User: The target is a Peptidase M15A C-terminal domain-containing protein from Betaproteobacteria: MNTSPQLSPHFSLREFTASQTAALYNIDNSLPVNMLENAAYTCEQLEKVRAILGNNPLIITSGWRNPALNKAVGGSASSDHATARAVDIRCPKFGTARTIARTLAASNIEFDQLILESPTLPSAWVHIGFRKGANRRQVLTKFAGNKTYFAGIK

The starting nanobody, numbered sequentially along its chain: EVQLVESGGGLVQAGGFLRLSCELRGSTLGNPYMAWFRQAPGKEREFVAGMDEGTRYAEFVKGRFTISRDNAKSTVYLQMSSLKPEDTAIYFCARENTDENLTPGAPLFYWGRGTQVTVSS

Folding the sequences together gives this model.
């Protein structure tokens, strides 16, 4: 019997799939069974992220996105959110998105992409994605209203 | 070329204290993000303390360590107290690369070679 809502010790299925956009547009963003392995791996890596950030609670602002949700938020067709391989996070008790990105980039954690998003706005966040066996450790910054990704943490 | 030189490590009894120093050479300290990481034998490198406009600490620090800086000396410190055998590790200082013209492939951080801290019971 599988009744657990947890994908890992600190991360639940609910918080990995929750979306204000999905609620607004009545999109059923349930995690399909074929994405469960990716979601579990991502949350396993998020446990390492949480530890690096002082074991402070992570706020997942976006995790899994089904195709309808991904389209609604303007995500690319190849988004790692669309395969349960990425999350957007904040950790206010640890620091700003910029501080979070700096600390994670300095750590040994294996990630595919680490993106500092909208760092000039109070709504800034960190996107982190994981591709088991194929991680690039790519670190980028994307400013609000700008399509260009800049190398490094700006 | 920017270099980080750690010092202040050594052998100390449990309950003791050390001050680690990280001297920046080849540039002024300024206000880049600075951090201390440590790596114990057989373990992954882990975050200890970080400093930008504020300070951040790993949970295991529990108030025992303090990160600080002295811009006049271009030096960042880690004041360690109430040391435990599990604090035994090589401690590394890291400085964010703040080059405005950072190219792909350039290092995001400069690292020192580390300083050994050994805490005996």

Expert: All structures and outcomes here are computed predictions, so real binding may differ.

User: The binder's E59, in CDR2, lies against the target's N55 and hydrogen-bonds to it. Quick sanity check on E59→L: predicted gain, loss, or wash?

Expert: Loss, so the starting design remains the incumbent. The binder cannot be placed reliably, perhaps because leucine cannot hydrogen-bond to that loop.

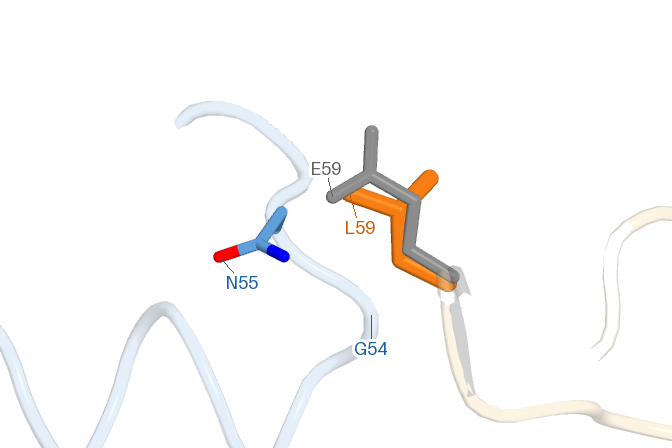
E59→L laid onto the earlier pose near target G54 and N55, with the old side chain gray, the new one orange and target residues blue. Here and below, any dashes link polar atoms that lie close in one sampled model; the text counts only contacts that most of the models share.

User: Y33, in the binder's CDR1, rests on the target's R102 and T103, hydrogen-bonding to the latter. How would predicted binding shift with Y33→K?

Expert: It would likely weaken. The pose is uncertain, but lysine gives up the ring and may put positive charge beside the target's R102.

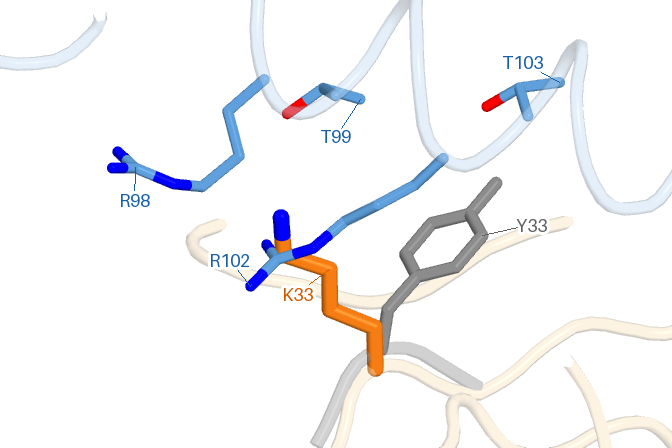
Y33→K laid onto the earlier pose, with target R98, T99, R102 and T103.

User: The binder's R56, in CDR2, contacts the target's F94 and T99 and hydrogen-bonds to the F94 backbone. Give a verdict on R56→K: tighter, looser, or same predicted binding?

Expert: Looser. No dependable arrangement emerges, so the cause is unclear, but keeping the positive charge is evidently not enough.

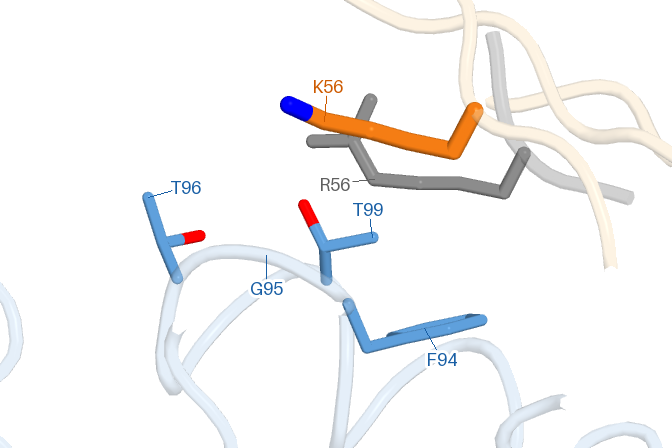
R56→K with target F94, G95, T96 and T99.

User: In CDR3, the binder's E96 lies against the target's R102 in a salt bridge. Is E96→D a predicted gain, loss, or wash?

Expert: Loss, with the docking left in doubt. Aspartate keeps the charge but is one carbon shorter, and may not reach the arginine well.

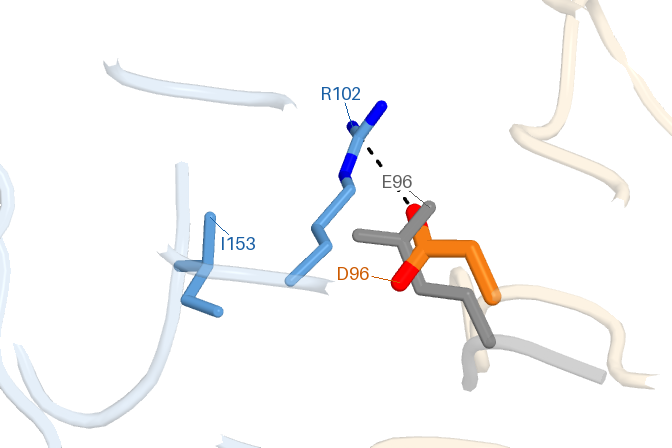
E96→D with target R102 and I153.

User: How would modelled binding shift if that same salt-bridging glutamate took on E96→P?

Expert: It would likely weaken. No trustworthy pose appears. Proline cannot pair with the target's R102 and may also distort the base of CDR3.

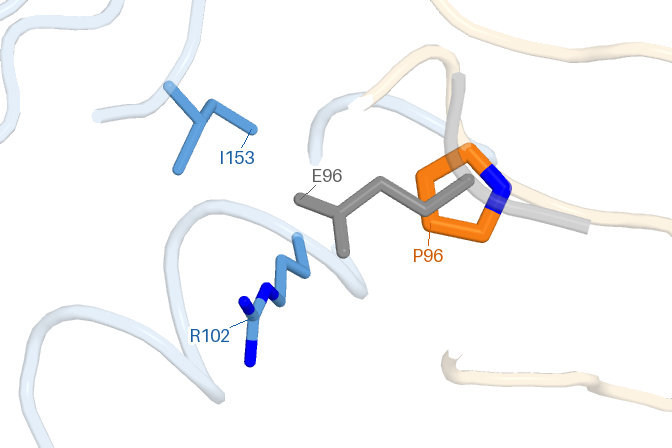
E96→P laid onto the earlier pose, with target R102 and I153.

User: The binder's Y57, in CDR2, only grazes the target's G54. Your verdict on Y57→I: tighter, looser, or same?

Expert: Looser, by the prediction, and the binder's placement is unsure. Losing so faint a contact does not explain that.

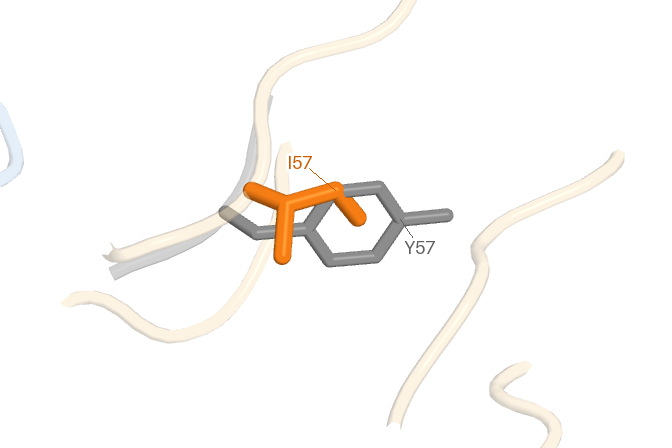
Y57→I, with no target residue close enough to draw.

User: Back to the binder's Y33, which sits on the target's R102 and hydrogen-bonds to T103. Quick check on Y33→F: gain, loss, or wash?

Expert: A predicted loss, without a reliable pose. Phenylalanine removes the hydroxyl and adds nothing to compensate, which probably loosens the hold on this helix.

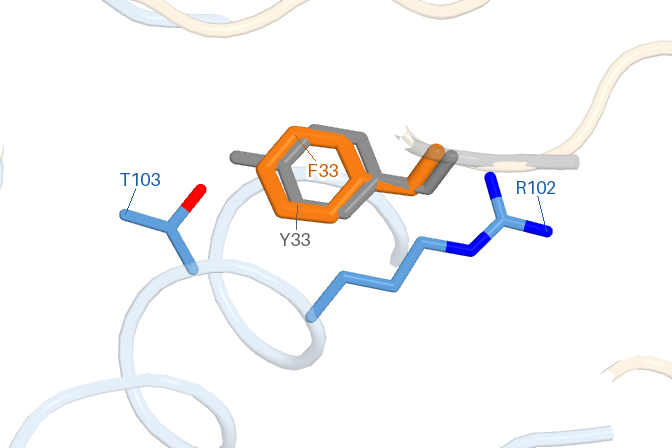
Y33→F with target R102 and T103.

User: The binder's R56 still lies across the target's F94 and T99, with its bond to the F94 backbone. How would binding shift with R56→Q?

Expert: It would probably strengthen greatly, and this design becomes the incumbent. Glutamine keeps both contacts but drops the hydrogen bond, so that bond seems dispensable. A slim, neutral side chain may suit a spot near the target's positive R102 better than arginine or lysine does.

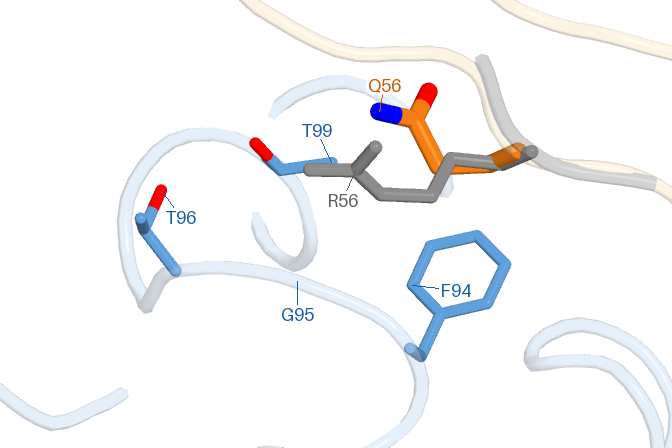
R56→Q with target F94, G95, T96 and T99.

User: The incumbent's Q56 now rests on the target's F94 and T99. Give a verdict on Q56→F: tighter, looser, or same?

Expert: Looser in the model, so glutamine stays. Phenylalanine touches the same two residues, and the binder's Y33 gains contact with the target's T103, but the binder's E59 loses its hydrogen bond to the target's N55. The bulky ring may disturb how CDR2 sits.

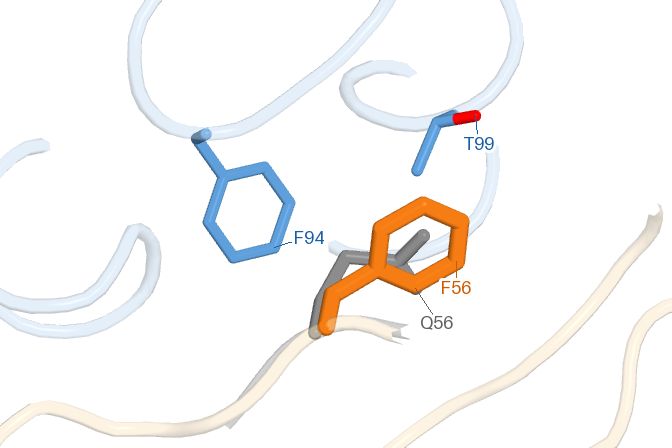
Q56→F with target F94 and T99.

User: L102, in the binder's CDR3, just brushes the target's K154. Sanity check on L102→V: gain, loss, or wash?

Expert: A predicted wash, and the incumbent keeps leucine. Valine makes no lasting contact with the target, which suggests this position contributes little.

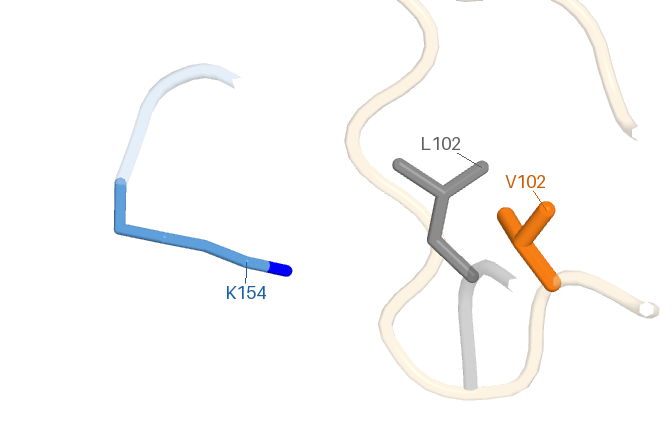
L102→V with target K154.

User: The binder's F109, also in CDR3, sits against the target's R102, A105 and A106. How would predicted binding shift with F109→M?

Expert: It would likely weaken sharply, and the pose becomes unreliable. Small alanines leave a shallow helix surface that a flat ring probably covers better than flexible methionine can.

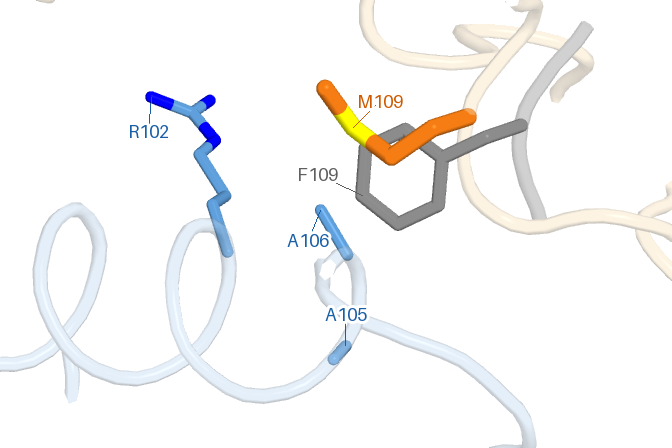
F109→M with target R102, A105 and A106.

User: For the same ring on that helix patch, what is the verdict on F109→A: tighter, looser, or same?

Expert: Much looser, the model predicts, with no convincing placement. A lone methyl group presumably leaves the patch uncovered.

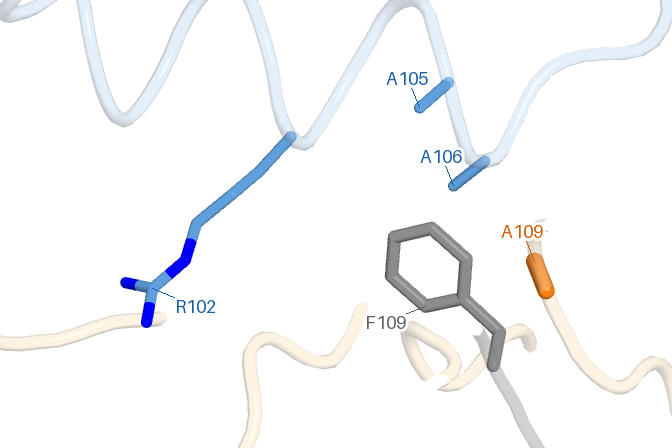
F109→A with target R102, A105 and A106.

User: Next door, the binder's L108 meets V139 on a target strand. Quick check on L108→F: gain, loss, or wash?

Expert: A large predicted loss. The complex is too uncertain to read, but the larger, stiffer ring may not fit where branched leucine does.

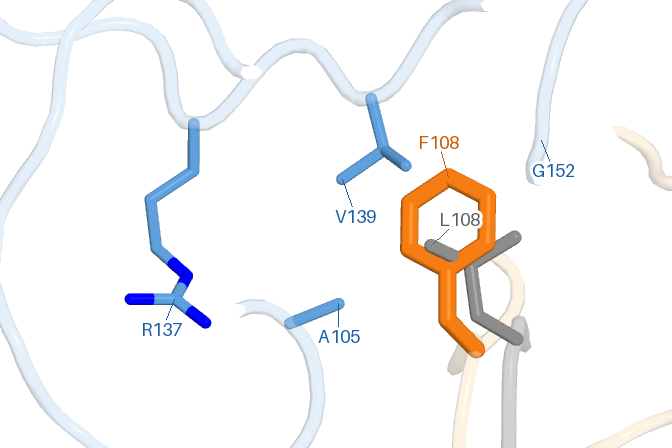
L108→F with target A105, R137, V139 and G152.

User: The incumbent's E96 still forms its salt bridge with the target's R102. How would binding shift with E96→S?

Expert: It would likely weaken a great deal. Serine only skims R102, and the binder changes position. Its D52 also loses a salt bridge to R102, and its E59 loses contact with the target's G54. Together with aspartate and proline, this suggests that both charge and reach matter here.

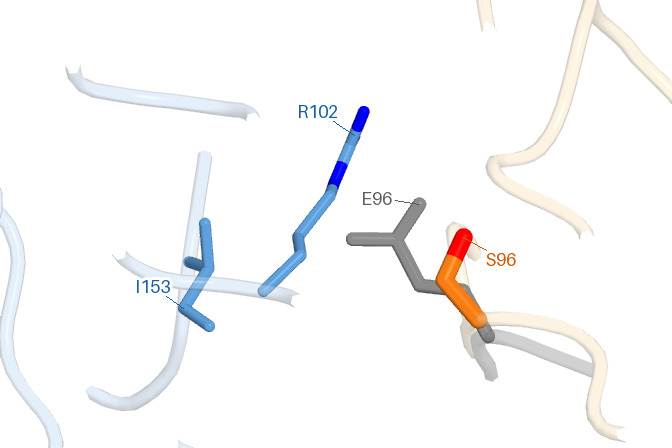
E96→S with target R102 and I153.

User: The binder's E53, in CDR2, makes only glancing contact with the target's R102. Give a verdict on E53→S: tighter, looser, or same?

Expert: Predicted to be much looser. Serine has no consistent target contact, and the binder's E59 comes away from the target's G54. These small changes hardly explain the drop, though glutamate may attract R102 from a distance.

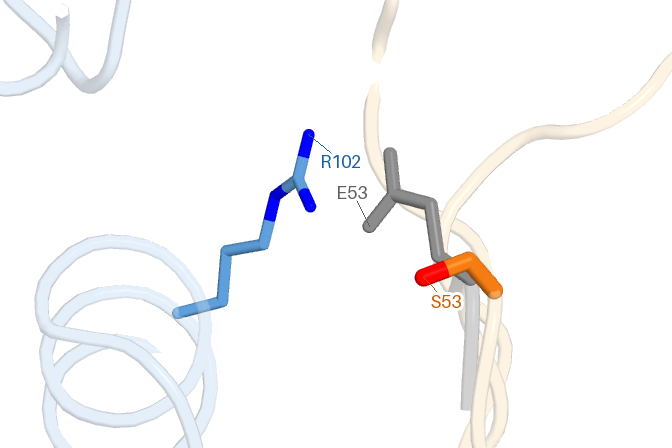
E53→S with target R102.

User: The incumbent's E59 lies along the target's G54 and N55, hydrogen-bonding to N55. Is E59→T a gain, loss, or wash?

Expert: A predicted loss. Threonine touches G54 and hydrogen-bonds to its backbone, but gives up N55. The shorter side chain probably cannot span both.

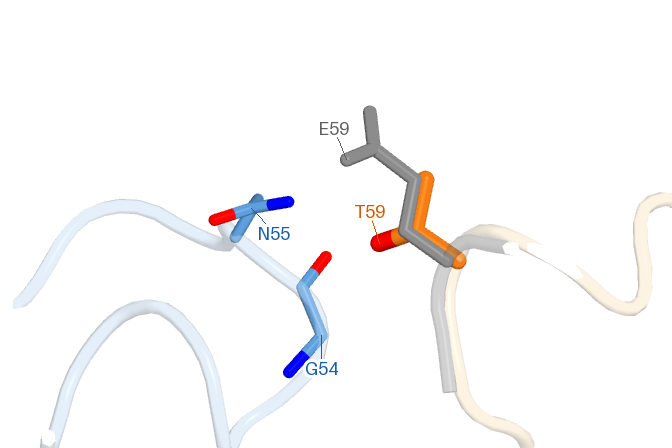
E59→T with target G54 and N55.

User: In the incumbent, Y33 leans on the target's R102 and hydrogen-bonds to T103. How would binding shift with Y33→W?

Expert: It would probably strengthen, and this design becomes the incumbent, carrying Q56 forward. Tryptophan lacks that hydrogen bond but covers R102, T103 and A106. Its broader ring likely repays the lost bond with extra contact, which phenylalanine could not offer.

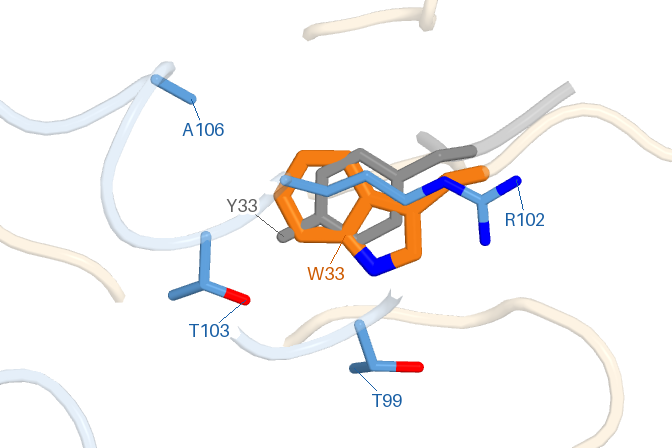
Y33→W with target T99, R102, T103 and A106.

User: In this incumbent, E59 still touches the target's G54 and N55 and bonds to N55. Give a verdict on E59→L in this setting: tighter, looser, or same?

Expert: Much looser, as modelled, so glutamate stays. Leucine leaves N55 and only grazes G54. As with the earlier replacements here, the loop seems to need a long polar partner.

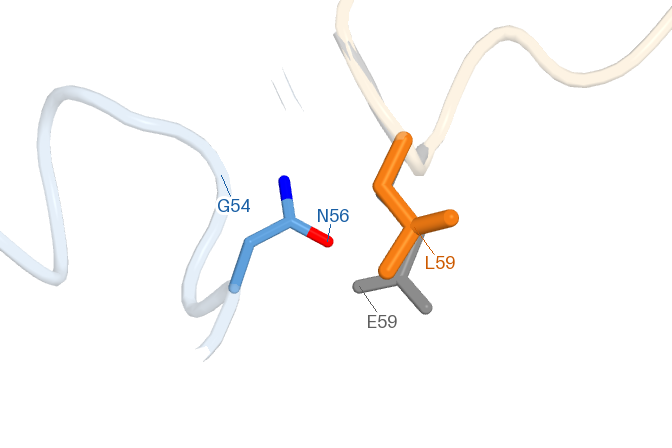
E59→L, with the old binder laid onto the new pose, near target G54 and N56.

User: Which design is best overall?

Expert: The one carrying R56→Q and Y33→W. It has a confidently modelled interface and is predicted to bind far better than the start.

Its sequence is: EVQLVESGGGLVQAGGFLRLSCELRGSTLGNPWMAWFRQAPGKEREFVAGMDEGTQYAEFVKGRFTISRDNAKSTVYLQMSSLKPEDTAIYFCARENTDENLTPGAPLFYWGRGTQVTVSS

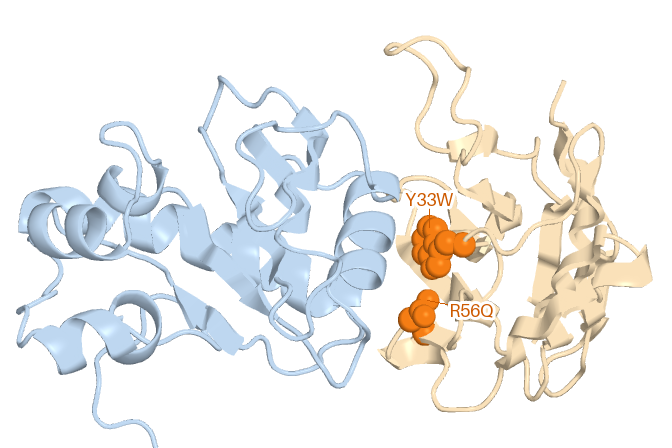
The final complex, with the target pale blue, the binder pale orange and the side chains that differ from the start as orange spheres.

User: What does this target want from a binder?

Expert: The predictions favor broad aromatic cover of the target helix bearing R102, T103, A105 and A106, supplied by the binder's W33 and F109. They also favor acids around the target's R102: the binder's E96 and D52 form salt bridges, with E53 nearby. At the edges, they prefer the binder's neutral Q56 against target F94 and T99, its long polar E59 against G54 and N55, and its branched L108 against V139.

The binder's framework also contributes in the model, with F37, F47 and W111 providing aromatic contacts and R45 hydrogen-bonding to the target's N108 and A106 backbone. Those positions and D52 are untested by replacement.

On the binder, the predictions argue against lysine or phenylalanine at 33 or 56, losing the ring at 109, putting a ring at 108, and shortening or neutralizing the glutamates at 53, 59 and 96. Faint contacts call for care too: the binder's L102 tolerates valine, but replacing Y57 or E53 weakens predicted binding.